# Reading an Interface: A Nanobody Against the Ribonuclease P Protein Component

The target is the ribonuclease P protein component from Cytophagia; the sequence may be one domain of it.

Target sequence: MNYRLPKSERLHADKLIKELFNEGSSFFLYPFKVQFIVKKDQGSGTSEVLFSVSKKKIKKAVGRNFVKRRMREAYRLNKGLIPSTAPAMCIGLIYVSSDLMEFSEIETKIIMALKKLASIVSEN

Starting nanobody, numbered sequentially along the chain: QVQLVESGGGLVQAGGSLKVSCAASGRVTSRTNFAWFRQAPGKEREFVSGILSPDMTDYADSVKGRFTISRDNTKNTVSLQMDSLKPEDTAVYYCAAYPYGGGGGGGLDDFAYWGQGTQVTVSS

Computed backbone of the complex, before any changes:
């Protein structure tokens, strides 16, 4: 299992971000809003992820960066829950709680989110 | 475009049970996410429970094992069965709906629609 999170797995292209939020689907799994879309060029091998923390809920940048680092770590360790043979997705993980949650709680919820995403893509 | 009406609140003795319900109307689909939040006097609104599918439910730690969320897609009704109630469960309980869909997956921070709330009071 590869626990690295290289630049190629980070969502940063403006076109893909717009597509994700304009055409994607979402579900809510507290403390996350999970936005997702299957990439249009079927068989692209790499899923890409965006981490966002609500400025409305956590006003200070230090707090937002604290949560964001934990989200990245949790994703990096658990991204293998989505099989490498699955269609590639663009994923937005948006933290919408005002609490600075502990890593173990963040990881538990990210695991649940990844399992839901894996289920969605396997319903081919 | 979604209307949510809560019902079933009331006064109950500690250790008792109560069921609150949320009737959803308007542009609701089987993919619309629902959650319960509560707000005690002088406190921020907090997450209680959410439902993504019959097999994917979530609970705040303070209510796990005591509360059960369920959804009837035929009637567009979401229910929260509350057992072993404690005085600290006293709050206004709010139903919230998060629409599932592309093109308009807008707001990053908030549920799209809220009910008016129903008061639950647990006496010692």
């Amino acid at each position: 299992m590869n626990y690295r999170l290289p630049k190629s797995e980070r969502l940063h292209a403006d076109k893909l971000i717009k597509e994700l939020f304009n055409e994607g689907s979402s579900f809510f799994l507290y403390p996350f809003k999970v936005q997702f879309i299957v990439k249009k060029d079927q068989g692209s091998g790499t899923s890409e992820v965006l981490f966002s923390v609500s400025k409305k809920k956590i006003k200070k940048a230090v707090g937002r960066n604290f949560v964001k680092r934990r989200m990245r770590e949790a994703y990096r360790l658990n991204k293998g829950l989505i099989p490498s043979t699955a269609p590639a997705m663009c994923i937005g993980l948006i933290y919408v709680s005002s609490d600075l949650m502990e890593f173990s709680e963040i990881e538990t919820k990210i695991i649940m989110a990844l399992k839901k995403l894996a289920s969605i893509v396997s319903e081919n | 475009q979604v209307q949510l009406v809560e019902s079933g609140g009331g006064l109950v003795q500690a250790g008792g049970s109560l069921k609150v319900s949320c009737a959803a109307s308007g542009r609701v689909t089987s993919r619309t996410n629902f959650a319960w939040f509560r707000q005690a006097p002088g406190k921020e609104r907090e997450f209680v429970s959410g439902i993504l599918s019959p097999d994917m439910t979530d609970y705040a730690d303070s209510v796990k094992g005591r509360f059960t969320i369920s959804r009837d897609n035929t009637k567009n009704t979401v229910s929260l069965q509350m057992d072993s109630l404690k005085p600290e469960d006293t709050a206004v309980y709010y139903c919230a709906a998060y629409p599932y869909g592309g093109g308009g997956g807008g707001g990053l921070d908030d549920f799209a629609y809220w009910g008016q709330g129903t008061q639950v009071t647990v006496s010692s």

All structures here are computed, and each reported effect rests on how a structure prediction model scores the interface, not on a measurement.

## CDR1, CDR2 and the glycine-rich CDR3

The first candidate carries N33S/G103L/G104L/L108A. In the starting design, the side chain of N33 in CDR1 hydrogen-bonds to the backbone of target F28. In CDR3, L108 sits against target F21 and I94, G103 only grazes G24, and G104 has no lasting contact. The candidate is predicted to bind worse, so the starting design remains the current lead. No reliable model of the new contacts is available. One possible reason is that alanine at 108 is too small to replace leucine's hydrophobic contact, but four mutations came together.

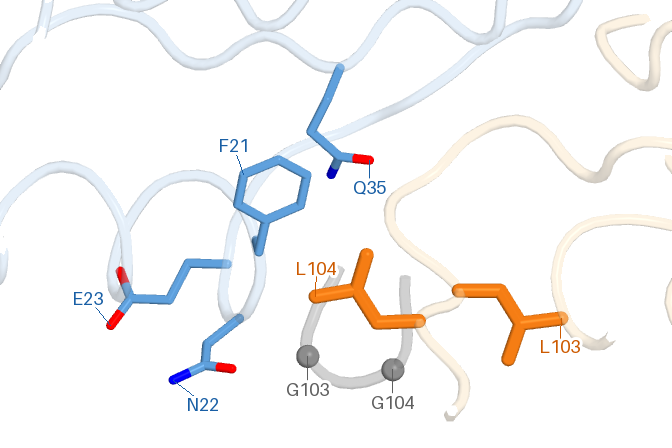
Close-up of G103L and G104L, with the old side chains gray, the new ones orange and target residues F21, N22, E23 and Q35 blue. The close-ups each come from a single predicted structure, whose polar contacts are dashed; only those that persist from model to model count as bonds in the text.

The next candidate, L52V/M56F/G105A/D110R, starts again from the original design. In CDR2, L52 lies against target F27 and L29, and M56 against K116. In CDR3, the backbone of G105 hydrogen-bonds to K33, while D110 has no steady partner. This combination is predicted to impair binding severely, and the lead is unchanged. Its contacts cannot be modelled with confidence. The switch from negative to positive charge at 110 may be unwelcome on a lysine-rich surface, though the other three mutations could matter as much.

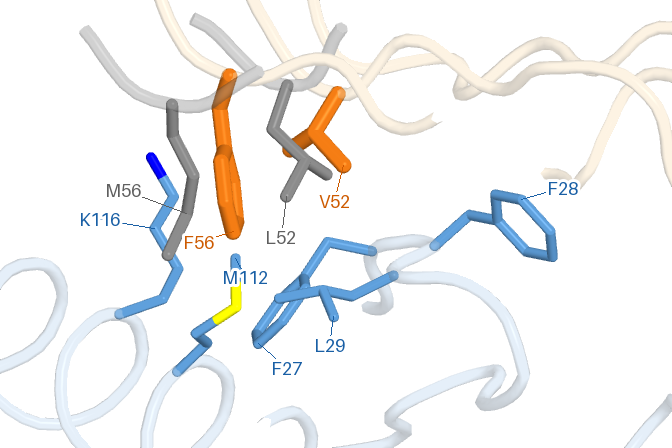
Close-up of L52V and M56F, with target residues F27, F28, L29, M112 and K116.

Consider now Y98Q/G102R, both in CDR3. Y98 lightly touches target S26 and K33, and G102 lightly touches G24. The pair comes out far behind in the prediction and is not kept. Again the new contacts are unresolved. Glutamine lacks tyrosine's aromatic ring, which may be part of the loss, but the arginine cannot be ruled out.

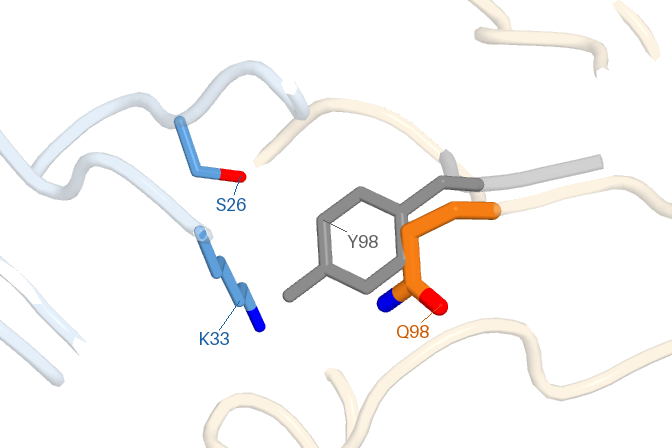
Close-up of Y98Q, with target residues S26 and K33.

G102D/G103L tests the same stretch of loop. In the lead, both glycines do little more than brush target G24. The candidate is predicted to bind about as well as the lead, and is not carried forward. The binder shifts on the target: L103 now contacts S26, F27 and F28 and hydrogen-bonds to S26 through its backbone, while D102 just reaches S26. The backbone of G101 also bonds with S26, and that of G104 with K33. These added contacts do not explain the flat result.

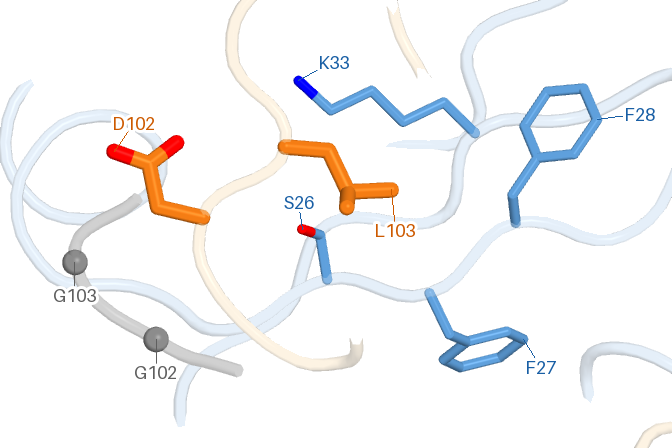
Close-up of G102D and G103L, the old binder laid onto the new pose, with target residues S26, F27, F28 and K33.

## CDR1 and the start of CDR3

The following candidate combines N33D/Y98H/G103P/G104S. The residues replaced are the N33 that bonds to the backbone of F28, the Y98 that grazes S26 and K33, and two glycines with little or no contact. It is predicted to bind better than the lead, and all four mutations are carried forward. D33 forms a salt bridge with target K116, and H98 hydrogen-bonds to S26 and rests against F27. P103 touches N22 and G24 only lightly, and S104 touches nothing steadily. Nearby, S53 gains hydrogen bonds to K116 through both backbone and side chain, while L52 loses F27. The new negative charge facing a lysine is a likely contributor, but the four effects are not separated.

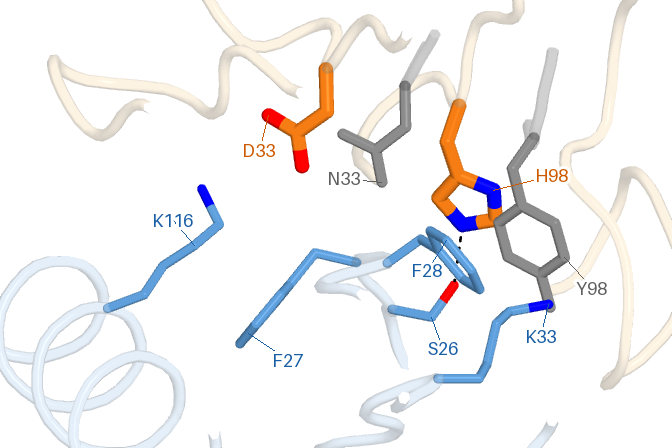
Close-up of N33D and Y98H, with target residues S26, F27, F28, K33 and K116.

G101T/G106D returns to the glycines. In the new lead, G101 skims target S25 and G106 skims K33. This candidate is predicted to bind worse, so neither mutation stays. T101 still skims S25, while D106 has no steady contact. Such small changes hardly explain the drop; lost glycine flexibility is one possibility.

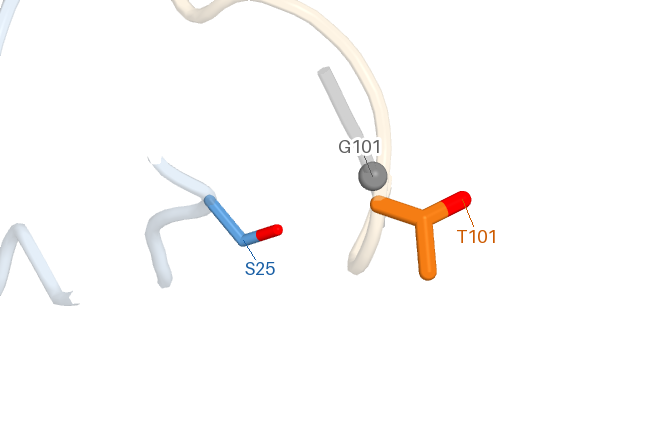
Close-up of G101T, with target residue S25.

D33W/D58E alters two acids at once. D33 holds its salt bridge with K116; D58, in CDR2, holds another with K109 and also contacts M112. The candidate is predicted to bind far worse and is set aside. No dependable picture of the new contacts exists. Tryptophan cannot provide the negative charge that D33 offers K116, whereas glutamate keeps the charge at 58, so the first change is the easier one to suspect.

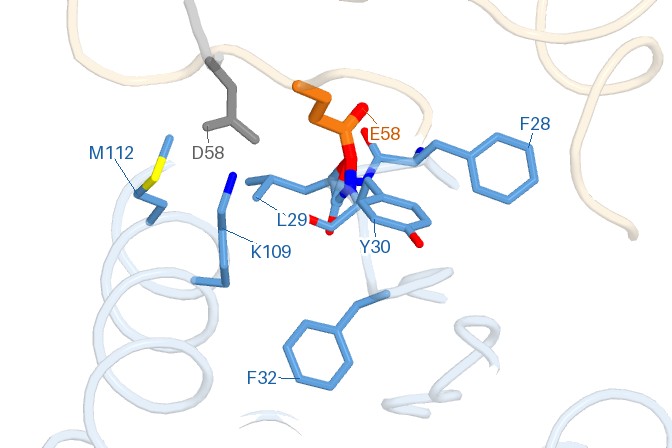
Close-up of D58E, with target residues F28, L29, Y30, F32, K109 and M112.

## CDR2 at position 52, with CDR3 partners

L52Y/P103R pairs a CDR2 mutation with one in CDR3. L52 contacts target L29 and K116, while P103 lightly meets N22 and G24. The prediction puts this candidate far ahead, and both mutations join the lead. Y52 lies against F28 and L29, and its side chain hydrogen-bonds to the backbone of Y30. R103 makes only light contacts, with F21, N22 and G24. Elsewhere, D33 adds a side-chain hydrogen bond to the backbone of F28, H98 reaches F28, and framework residue F37 exchanges F28 for Y30. Tyrosine probably suits this spot because it offers both an aromatic surface and a polar group.

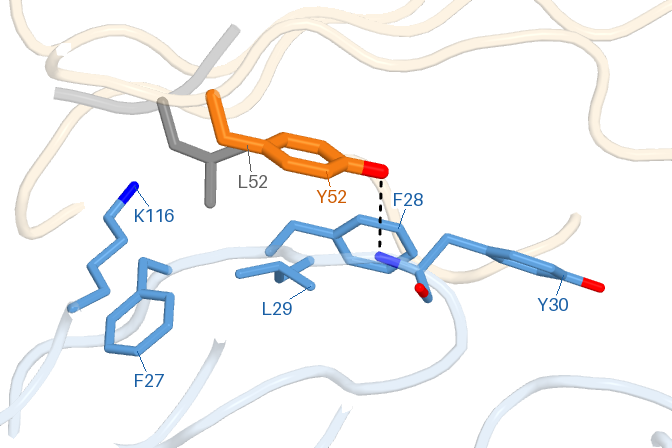
Close-up of L52Y, with target residues F27, F28, L29, Y30 and K116.

With D58P/F111L, the residues at stake are D58, paired with K109, and F111 in CDR3, which sits on target F28. Binding is predicted to be far worse, and the lead stands. P58 touches M112, and L111 covers F28, K33 and V96. H98 gains a side-chain bond to the backbone of S26, and binder P54 meets S119. However, D33 loses its bond to F28, and Y52 loses both F28 and its bond to Y30. Proline cannot carry the charge that paired with K109, a probable part of the cost.

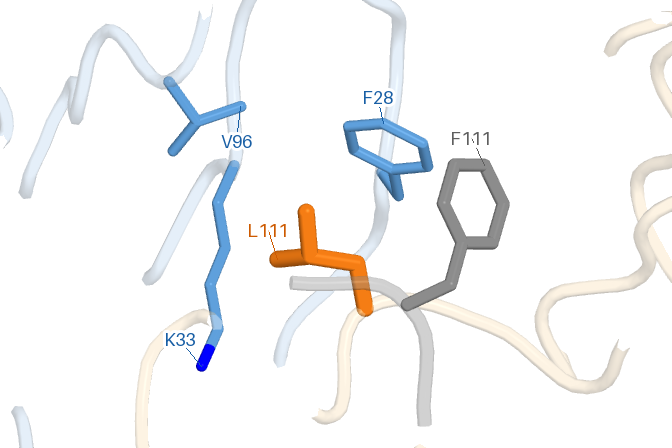
Close-up of F111L, with target residues F28, K33 and V96.

Y52L/D110N puts leucine back at 52. Y52 contacts F28 and L29 and bonds to the backbone of Y30; D110 lightly touches F28, K33 and V96. The candidate falls far behind in the prediction and is dropped. L52 returns to L29 and K116, N110 hydrogen-bonds to K33, and D33 loses its bond to F28. Binder D61 also ends up near E105, a like charge. Leucine's side chain cannot form tyrosine's hydrogen bond, which fits the loss, although D110N is present too.

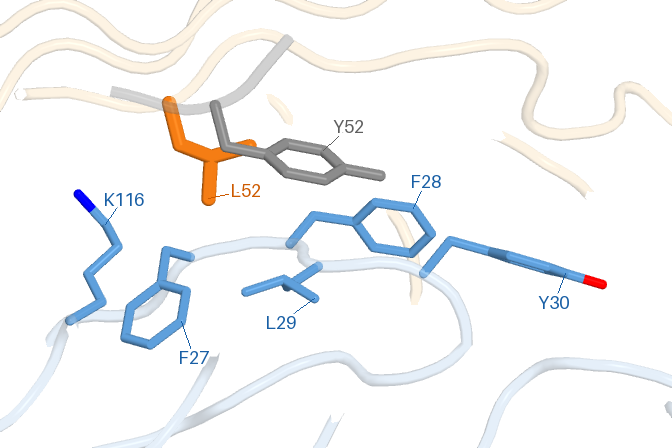
Close-up of Y52L, with target residues F27, F28, L29, Y30 and K116.

## Position 53 and the end of the glycine run

S53F/L108W adds two large aromatic residues. S53 hydrogen-bonds to K116 through its backbone and its side chain, while L108 has no lasting contact in this lead. The predicted binding is essentially unchanged, and the mutations are not adopted. F53 keeps the backbone bond. W108 covers target F21, S52 and I94, and its backbone bonds to K33. The contacts alone do not show why this broader coverage brings no gain.

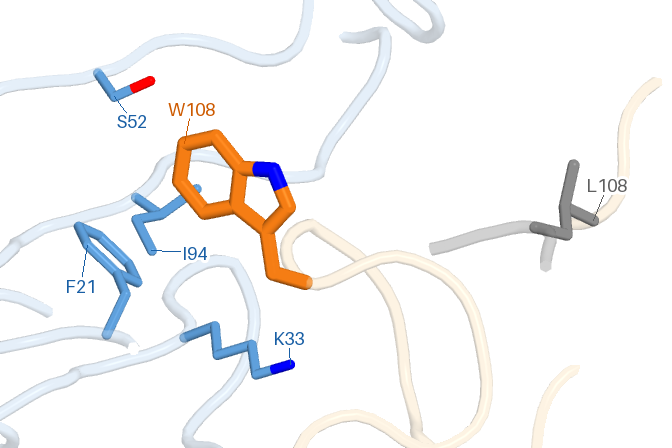
Close-up of L108W, the old binder laid onto the new pose, with target residues F21, K33, S52 and I94.

S53A/G107N takes the smaller route at 53. The starting point is the same S53, with its two kinds of bond to K116, and a G107 without steady contact. This candidate is predicted to improve binding, and both mutations enter the lead. A53 retains the backbone bond to K116, and the backbone of N107 now bonds to K33. The serine side-chain bond therefore seems dispensable, at least in this pairing.

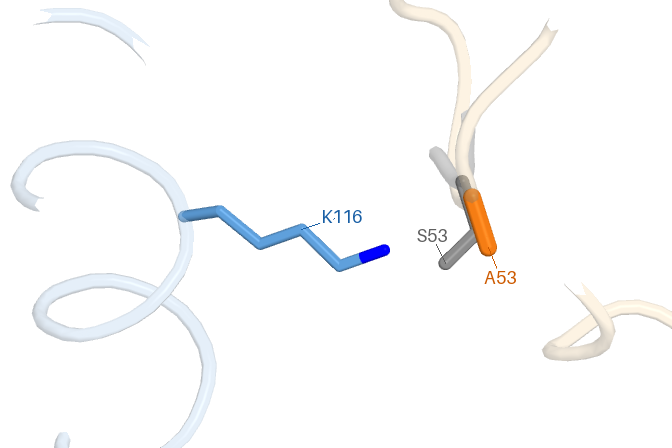
Close-up of S53A, with target residue K116.

## CDR2 and CDR3 around the target's lysines

M56Y/D58Y places two tyrosines in CDR2. M56 rests on target M112 and K116, and D58 pairs with K109. The pair is predicted to impair binding greatly, so the lead is kept. The new arrangement cannot be modelled reliably. Tyrosine at 58 would not supply the negative charge facing K109, a plausible reason.

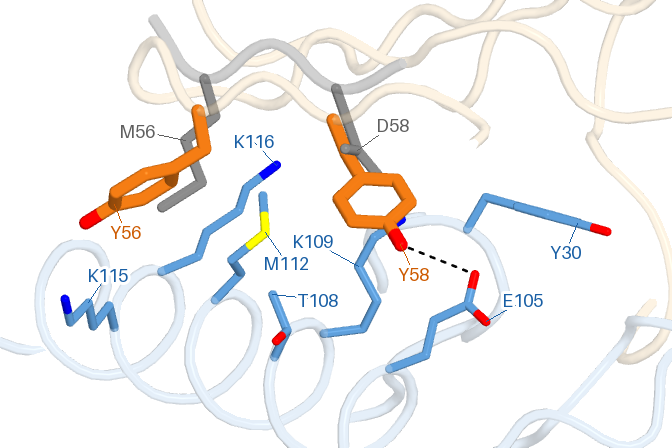
Close-up of M56Y and D58Y, with target residues Y30, E105, T108, K109, M112, K115 and K116.

Y52H/G101Y revisits position 52. Y52 has its contacts with F28 and L29 and its bond to the backbone of Y30; G101 slightly touches S25 and S26. The candidate is predicted to bind much worse and goes no further. H52 stays near L29, but its side chain bonds to the backbone of F28 instead of Y30. Y101 only grazes S25, and D58 now lies against K109. Histidine's smaller ring may cover this patch less well, though Y101 may also contribute.

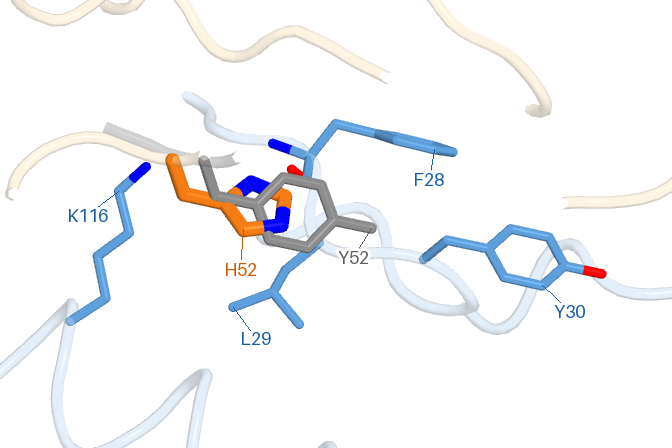
Close-up of Y52H, with target residues F28, L29, Y30 and K116.

A53M/D109R follows. A53 bonds to K116 through its backbone, and D109 in CDR3 hydrogen-bonds to target S54 and lies against it. The prediction places the candidate far behind, and it is discarded. M53 keeps the backbone bond, but R109 leaves S54 and lightly touches K33. G105 and G106 gain backbone-to-backbone bonds with F21, and D110 reaches V96. A positive charge arriving near a lysine is a likely penalty.

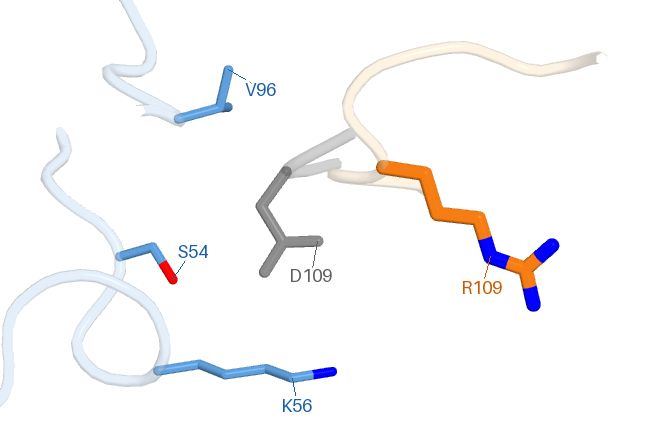
Close-up of D109R, with target residues S54, K56 and V96.

D58K/L108K introduces two lysines. D58 pairs with K109, and L108 covers target F21. Binding is predicted to be far worse, and neither mutation is retained. The resulting contacts are uncertain. Lysine at 58 would set like charges against each other at K109, which probably hurts.

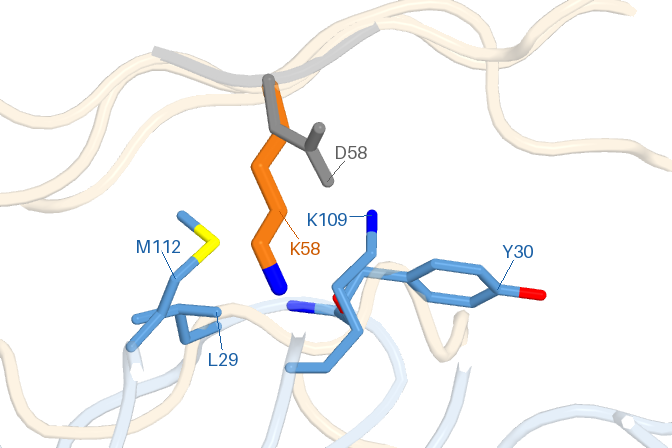
Close-up of D58K, the variant laid onto the earlier design's pose, with target residues L29, Y30, K109 and M112.

## Small and aromatic residues across the loops

A53V/Y100W enlarges two side chains. A53 has its backbone bond to K116, and Y100 in CDR3 lies against target F36. The candidate is predicted to bind worse, leaving the lead as it was. V53 preserves the backbone bond, while W100 gives up F36 for F27, K116 and I120, and H98 no longer rests against S26. The bulkier tryptophan may not fit beside F36 as tyrosine does.

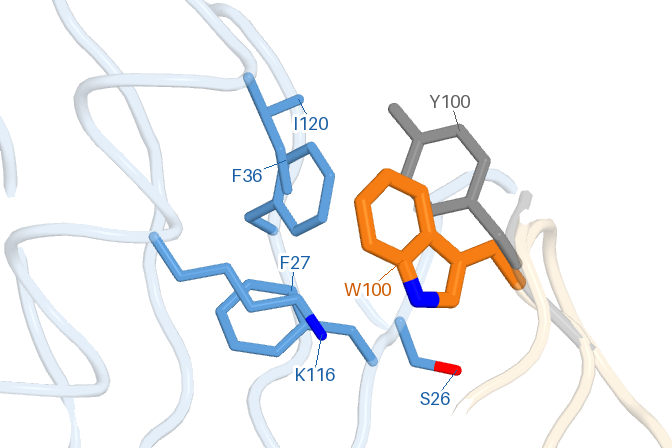
Close-up of Y100W, with target residues S26, F27, F36, K116 and I120.

D33S/A53S/H98Y/L108A changes all three loops. D33 bonds to the backbone of F28 and to K116; A53 bonds to K116 through its backbone. H98 bonds to S26 and covers S26, F27, F28 and K33, and L108 covers F21. This candidate comes out behind in the prediction, and the lead is retained. S33 keeps the F28 bond but not the salt bridge. S53 loses its steady contact, Y98 loses only K33, and A108 just touches K33. Y52 gains a backbone bond to K116 but leaves F28. Losing the negative charge at 33 is a reasonable partial explanation.

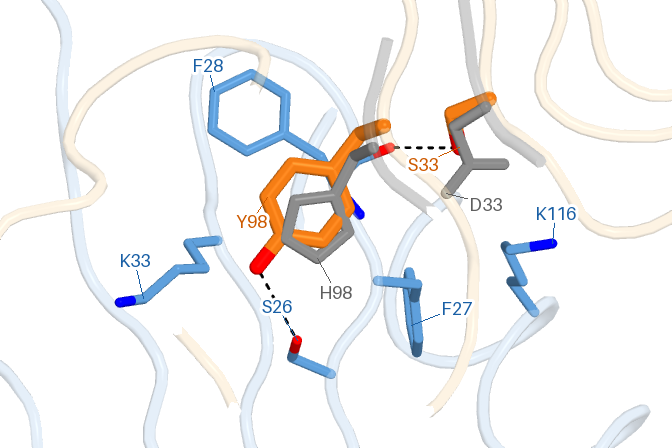
Close-up of D33S and H98Y, with target residues S26, F27, F28, K33 and K116.

The overall best is therefore the lead established by S53A/G107N, predicted to bind far better than the starting design. It carries N33D/L52Y/S53A/Y98H/G103R/G104S/G107N.

Final nanobody sequence: QVQLVESGGGLVQAGGSLKVSCAASGRVTSRTDFAWFRQAPGKEREFVSGIYAPDMTDYADSVKGRFTISRDNTKNTVSLQMDSLKPEDTAVYYCAAHPYGGRSGGNLDDFAYWGQGTQVTVSS

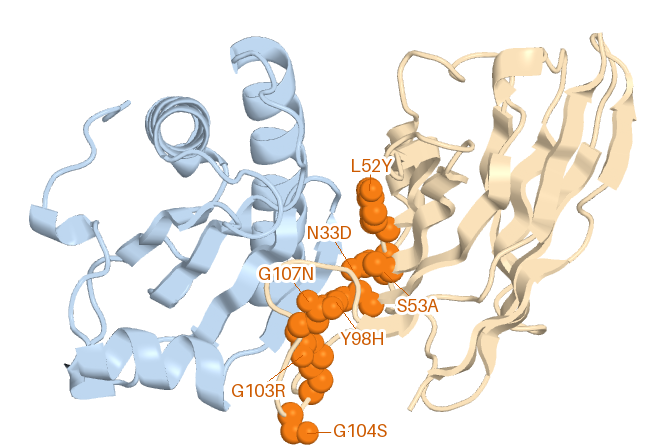
The whole final complex, target pale blue and binder pale orange, with the side chains that differ from the start shown as orange spheres.

## What this target wants from a binder

The predictions favor acids facing the target's lysines. Position 33 does best as aspartate, near K116 and the backbone of F28; serine and tryptophan there both appear in weaker candidates. Position 58 also favors aspartate, opposite K109. Proline, tyrosine and lysine all accompany large losses, as does glutamate, although that one was tried only alongside D33W. At 109, aspartate near S54 looks preferable to arginine.

Position 52 favors tyrosine, which combines contact with F28 and L29 and a hydrogen bond to the backbone of Y30. Leucine and histidine fall well short in its place. At 53, a small residue is the safer choice: the useful contact with K116 comes from the backbone, and valine and methionine keep it without any predicted gain.

In CDR3, histidine at 98 suits the patch formed by S26, F27, F28 and K33. Tyrosine at 100 and phenylalanine at 111 supply aromatic contacts with F36 and F28, and their tested replacements do worse in combination. Position 108 favors a hydrophobic residue near F21; alanine and lysine both appear in weaker candidates, while tryptophan brings no clear change. Backbone contact with K33 from 107 may also help.

What to avoid, on these predictions, is added positive charge near the lysines, loss of the acids at 33 and 58, and casual replacement of the glycines at 101 and 106. Most mutations were tested in company, so these are preferences to test singly, not settled rules.